The target is large ribosomal subunit protein eL30 from Ignisphaera.

Target sequence: MSSRESIDNIIRHITRTGKVIIGFNQTLKYVKLGKLRYIVTTSNAPESMKSDILYYARLSGVPVLEYPGTNRDLGALLGKPYSIAFLGIIDLGQVSEDMLKAFLKM

Starting binder sequence: MSLADQVERAFRLSRRLGRAKNPGEASRIYNRAQREIEKIKDKRVQDLLLLLNVLYAVLHNSKDKEQRRFVKEQIRKLERRIRRAARRAERRAR

Co-folded model of the target and the binder:
Amino acid sequence: MSSRESIDNIIRHITRTGKVIIGFNQTLKYVKLGKLRYIVTTSNAPESMKSDILYYARLSGVPVLEYPGTNRDLGALLGKPYSIAFLGIIDLGQVSEDMLKAFLKM
Amino acid sequence: MSLADQVERAFRLSRRLGRAKNPGEASRIYNRAQREIEKIKDKRVQDLLLLLNVLYAVLHNSKDKEQRRFVKEQIRKLERRIRRAARRAERRAR
């Protein structure tokens, strides 16, 4: 099992047992509302969108994780027929913040 | 086999990831553990065990000493949580 597959399985488990929102517009809306625990961006997220997300994430104290795949990879991971560059995590479900700290240090 | 016995067997299966010699062996161990965990009927315990299997895979891939320490502590906490969930499930099913 590769390091990437392990990261994918953690994200999938969060979606299975917790609550997430997808896409730039929803992620930007929810981070402004203070409703996100974490944000995930892809390696190829558009820079202007990423800058906006990072600005509000910093103001809200929300950590931003970089997913090591593309927006196509993240879309496929979540079972969507479209690319996903941003994922907002509202509820980690069974995955604790301490578990994600190990993920952040990878 | 009791739910507690199923949990302890699942722990042993996932812990084998620590002895995997290469990514291919790790994948086979991980997939076997996943299939056995999916046979467990209690949904909450099953989901927690699936997460544990993921944490052992993360540990297998981790080379950083501090990250390994954090993941090991998360595994310890999760195993305790699973045992409590299994005891609760057994009381409800009596």
């Amino acid at each position: 099992m590769s390091s990437r597959e392990s990261i994918d399985n953690i994200i999938r488990h969060i979606t299975r047992t917790g609550k997430v929102i997808i896409g730039f517009n929803q992620t930007l809306k929810y981070v402004k509302l203070g409703k996100l625990r974490y944000i995930v961006t892809t390696s190829n997220a558009p820079e202007s969108m990423k800058s906006d997300i990072l600005y509000y994430a910093r103001l809200s104290g929300v950590p931003v994780l970089e997913y090591p795949g593309t927006n196509r990879d993240l879309g496929a991971l979540l079972g969507k027929p479209y690319s996903i560059a941003f994922l907002g995590i509202i509820d980690l479900g069974q995955v604790s913040e301490d578990m994600l700290k190990a993920f952040l240090k990878m | 086999m009791s739910l507690a016995d199923q949990v302890e067997r699942a722990f042993r299966l996932s812990r084998r990831l620590g002895r995997a010699k290469n990514p291919g062996e790790a994948s086979r161990i991980y997939n076997r553990a996943q299939r056995e965990i999916e046979k467990i009927k209690d949904k909450r315990v099953q989901d927690l065990l699936l997460l544990l299997n993921v944490l052992y895979a993360v540990l297998h891939n981790s080379k950083d000493k501090e990250q390994r320490r954090f993941v090991k502590e998360q595994i310890r906490k999760l195993e305790r949580r699973i045992r409590r969930a299994a005891r609760r499930a057994e009381r409800r099913a009596r």

All structures and binding effects here are computed rather than measured, so they may be mistaken.

What happens when the starting binder, which has no reliable modelled position on the target, receives R44H and V58L in its third helix? Computed binding goes up sharply. H44 hydrogen-bonds to the target's Q94 through both backbone and side chain, while L58 rests against the target's A102, F103 and M106. These may anchor the helix at separate points, though this candidate cannot divide the credit. It becomes the reference, the best design so far, on which further mutations are made.

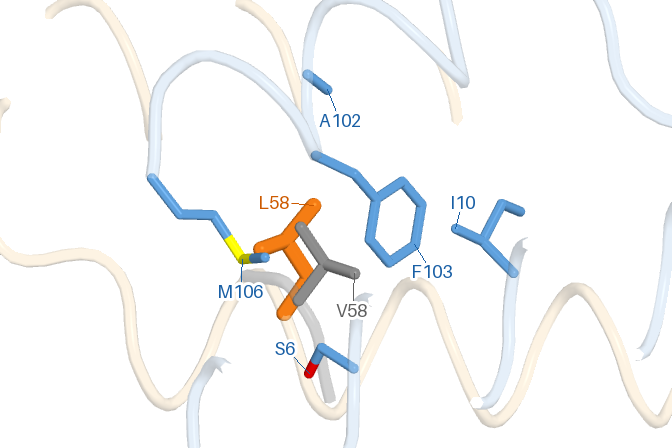
V58L near target residues A102, F103 and M106, with the old side chain gray, the new one orange and the target's residues blue. These views use one predicted model apiece and draw its polar contacts as dashes; the discussion ignores those that don't recur across predictions.

How does A57E fare, replacing an alanine that only grazes the target's M1? The modelled interaction gets stronger, and this becomes the reference. E57 packs against M1 and hydrogen-bonds to the target's N9, while binder N61 gains hydrogen bonds to the target's S2 and S6. The longer reach may outweigh repulsion from the target's nearby E5.

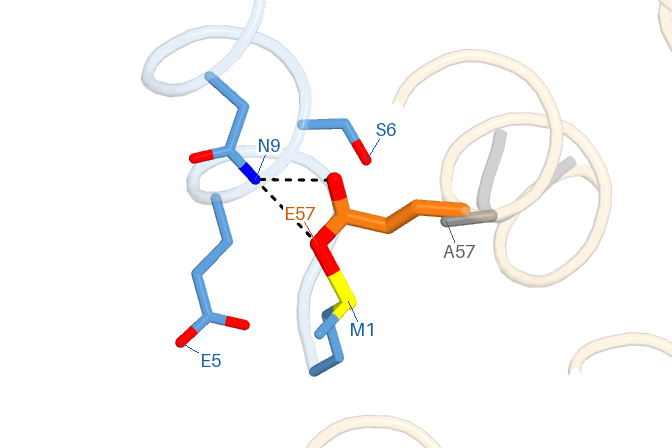
A57E with target residues M1, E5, S6 and N9.

What about L48Y, where leucine packs against the target's Q94 and bonds to it through the backbone? The candidate comes out behind in the prediction and is dropped. Tyrosine keeps those contacts, but binder H44 and R81 each lose a hydrogen bond to Q94, so the ring may unsettle its neighbours in this reference.

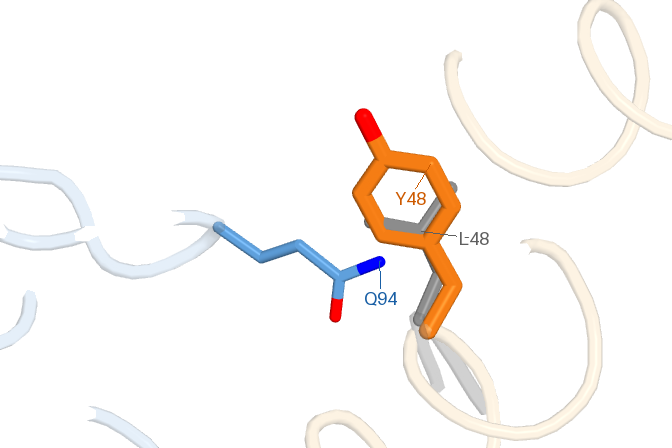
L48Y beside the target's Q94.

What does L78F do in the fourth helix, where leucine lies against the target's M99? Predicted affinity is much lower, so L78 stays. Phenylalanine still meets M99, but binder H44 and L48 lose their hydrogen bonds to the target's Q94. The bulkier ring plausibly nudges the helices out of place.

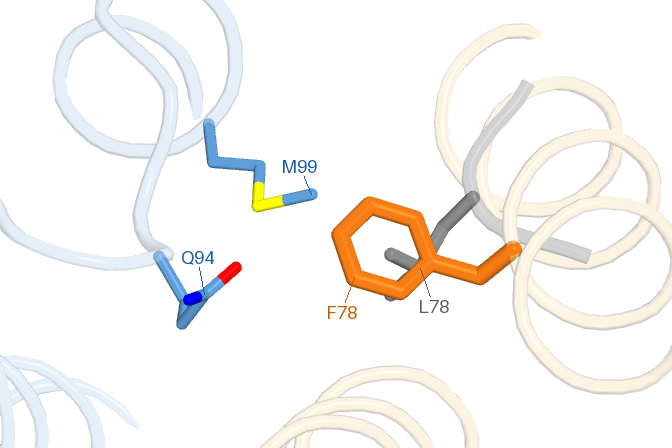
L78F with target residues Q94 and M99.

And L58V, which restores the starting residue where leucine touches the target's A102 and F103? Computed binding goes down steeply, and leucine is retained. Valine reaches only F103, and binder H44 loses its bonds to the target's Q94. This isolates position 58 as important, probably because leucine's length fills the hydrophobic patch.

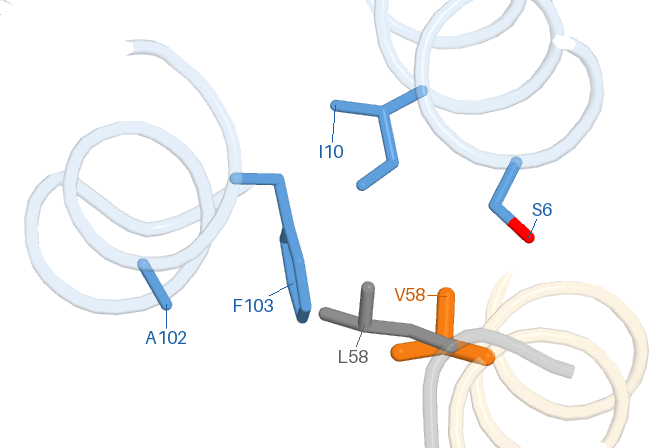
L58V with target residues S6, I10, A102 and F103.

Does L50F matter, given that leucine only brushes the target's R16? It is predicted to be harmless, without improving on the reference. Phenylalanine merely skims the target's H13 and R16, suggesting a position at the rim of the interface.

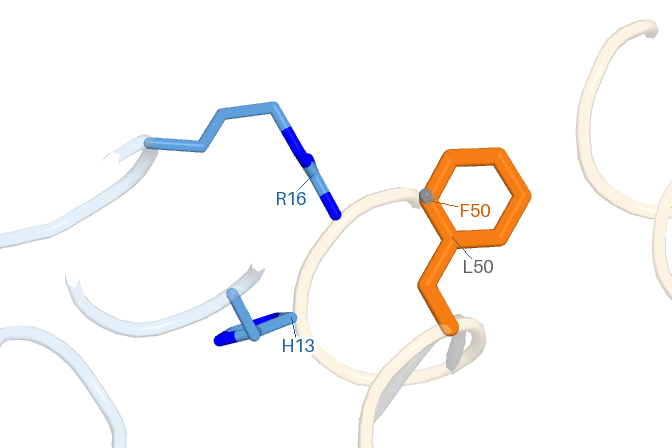
L50F near target residues H13 and R16.

What follows from D47V with L51F? D47 forms a salt bridge with the target's R16 and touches T17, while L51 nestles among the target's H13, Q94, V95 and M99. The pair is predicted to be very harmful and is discarded. The binder no longer has a dependable placement. Losing the charge pair, crowding the leucine's site, or both could be responsible.

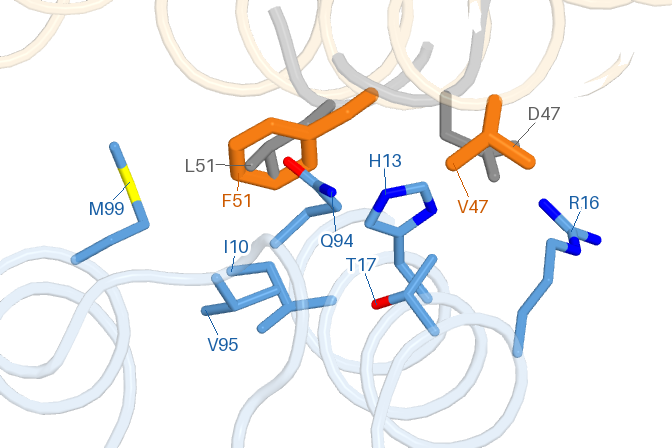
D47V and L51F with target residues including H13, R16, Q94 and M99.

How does E57D compare, shortening the glutamate that contacts the target's M1 and N9? Predicted affinity is about level, and E57 stays. Aspartate still touches M1, while the N9 bond, the closeness to the target's E5 and binder N61's hydrogen bonds disappear. Contact with M1 may count for more than those bonds.

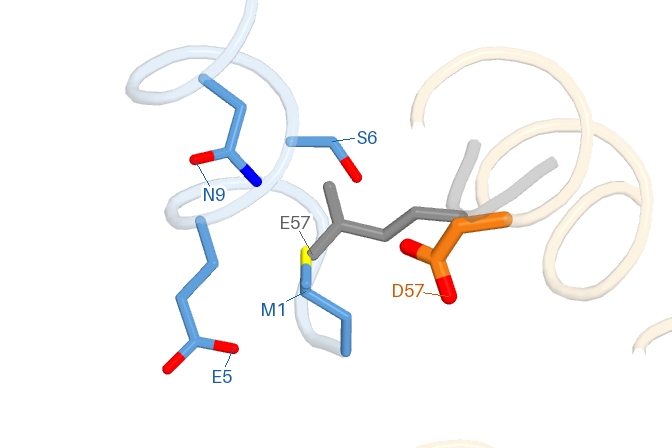
E57D with target residues M1, E5, S6 and N9.

What if D47E, at the salt bridge to the target's R16, accompanies F70T, where phenylalanine covers the target's D98 and A102? Computed binding hardly moves, so neither is adopted. E47 preserves the bridge and adds hydrogen bonds to the target's H13, while T70 makes only glancing contact. Both may be tolerated, or a gain may offset a loss.

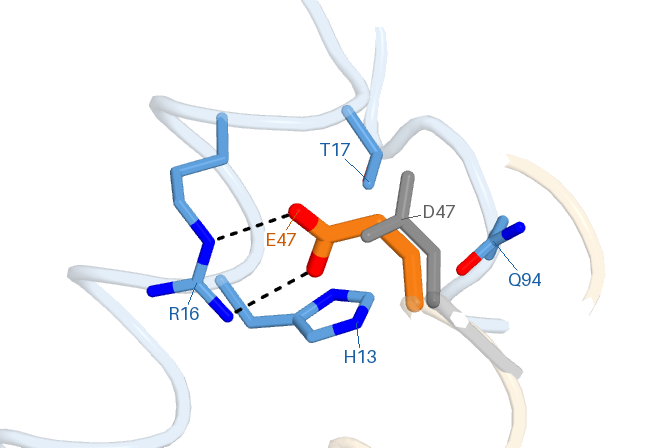
D47E with target residues H13, R16, T17 and Q94.

What comes of V54L, where valine sits against the target's N9 and F103? This candidate comes out ahead in the prediction and becomes the reference. Leucine has the same partners and may fill the space between them more snugly. The gain comes even though binder E57 loses its bond to N9; it also moves away from the target's like-charged E5.

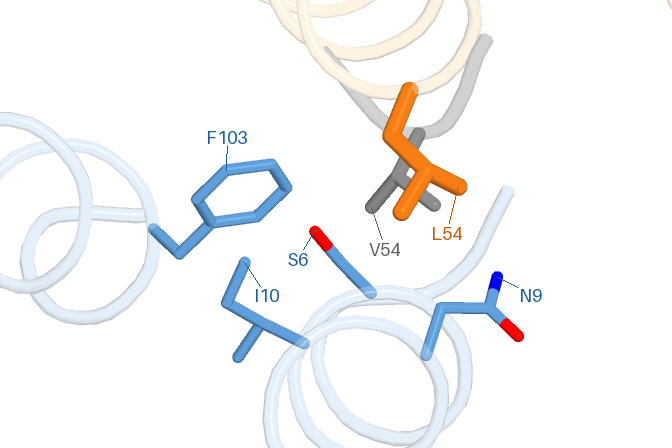
V54L with target residues S6, N9, I10 and F103.

How does L48Y, again beside the target's Q94, behave with E79M, at a position with no lasting target contact? The modelled interaction is essentially unchanged, and the reference stands. Y48 keeps leucine's contacts, and M79 finds no steady partner. Tyrosine's earlier cost apparently depends on context, since both position 79 and the reference now differ.

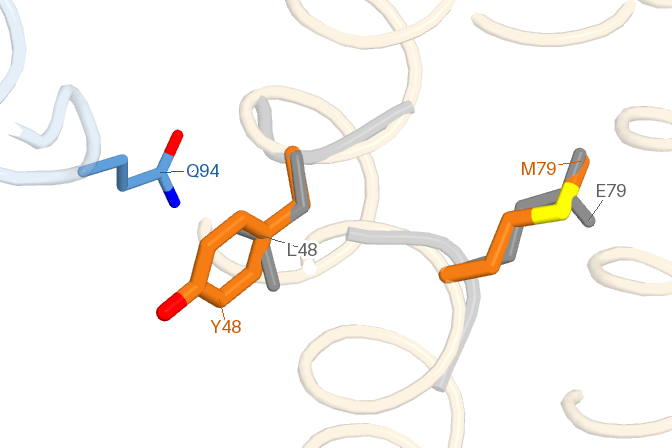
L48Y and E79M, with the target's Q94.

What is the effect of L58A with K77W? L58 meets the target's A102, F103 and M106, while K77 scarcely reaches the target's D98. Predicted affinity is far lower, and both are rejected. W77 finds the target's M99, but A58 loses A102 and binder L54 loses F103. Shrinking position 58 is a likely cause, given the valine result, though tryptophan may contribute.

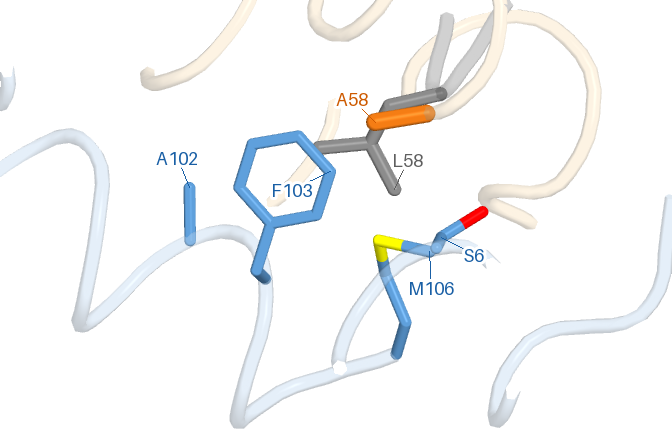
L58A with target residues S6, A102, F103 and M106.

What about Q34K, in the second helix with no steady target partner, together with N61F, where asparagine lightly touches the target's M1 and M106? Computed binding goes up, and both enter the reference. F61 packs against M1, a natural pairing of an aromatic ring with methionine. K34 makes no lasting contact, so F61 is the likelier contributor, although neither is tested alone.

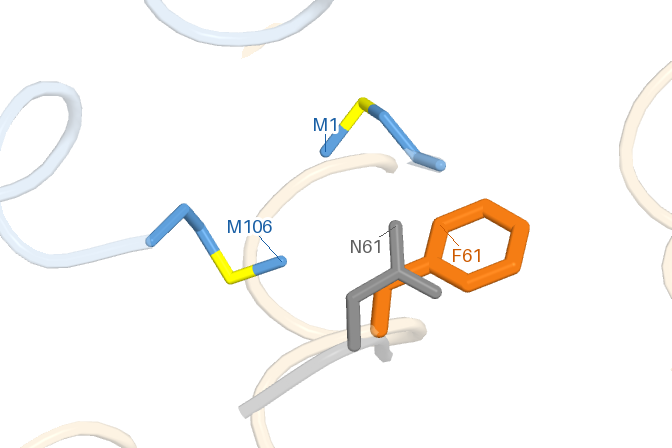
N61F with target residues M1 and M106.

How do L51F and F61P fare, changing the leucine among the target's H13, Q94, V95 and M99 and the ring on its M1? The modelled interaction gets much weaker, so the reference is kept. F51 retains its partners, but P61 leaves M1, the binder shifts, and its H44 lets go of Q94. Proline tends to disrupt helices, and the larger F51 may also displace the binder.

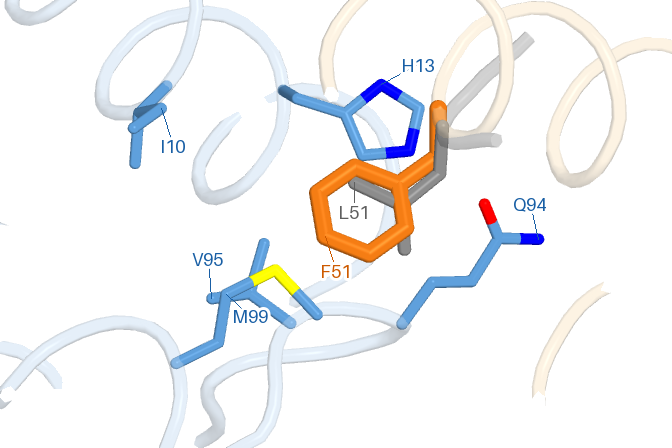
L51F with target residues I10, H13, Q94, V95 and M99.

What does L54Y do to the leucine between the target's N9 and F103? The candidate comes out far behind in the prediction, and L54 remains. Tyrosine keeps both partners and also reaches the target's H13, while binder Q74 loses the target's M99. A site that prefers leucine to valine may still be too tight for a large, polar-tipped ring.

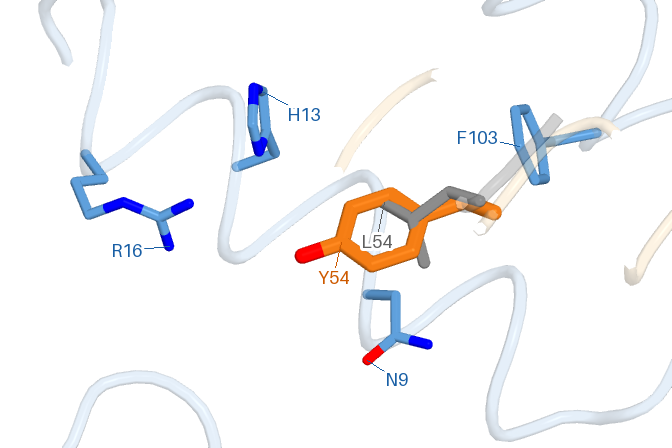
L54Y with target residues N9, H13, R16 and F103.

Does H44Y alter the picture, where histidine packs against and hydrogen-bonds to the target's Q94? Predicted affinity is much the same, and H44 stays. Tyrosine retains only the backbone bond, which suggests that this matters more than histidine's side-chain contacts.

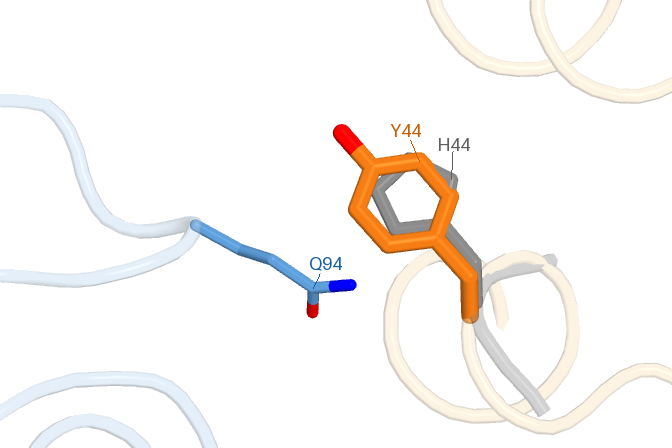
H44Y beside the target's Q94.

The best design overall carries Q34K, R44H, V54L, A57E, V58L and N61F. It has a confidently modelled interface and comes out far ahead of the start in the prediction.

Final binder sequence: MSLADQVERAFRLSRRLGRAKNPGEASRIYNRAKREIEKIKDKHVQDLLLLLNLLYELLHFSKDKEQRRFVKEQIRKLERRIRRAARRAERRAR

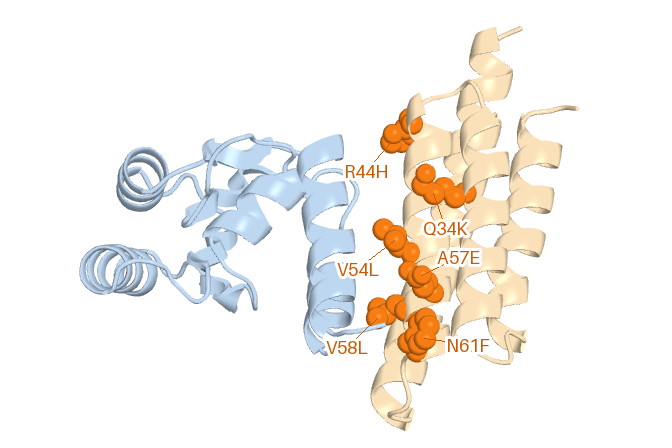
The final complex, with the target pale blue, the binder pale orange and side chains that differ from the start as orange spheres.

For this target, the predictions favor a hydrophobic strip along the binder's third helix, supported by its fourth. Leucine suits binder positions 54 and 58 around the target's F103, and positions 51 and 78 against the target's M99. At one end, an acidic residue at binder position 57 and probably phenylalanine at 61 suit the target's M1. At the other, the favored designs keep an acidic residue at 47 facing the target's R16, and backbone hydrogen bonds from 44 and 48 to the target's Q94, bonds often lost in the weakest modelled candidates. Binder positions 44 and 50 tolerate other side chains.

The predictions argue against smaller residues at 58 and against tyrosine at 54 or phenylalanine at 78. They also caution against phenylalanine at 51, valine at 47 and proline at 61, though these appear only in combinations. Across the hydrophobic strip, they favor side chains that fill the available space without crowding it.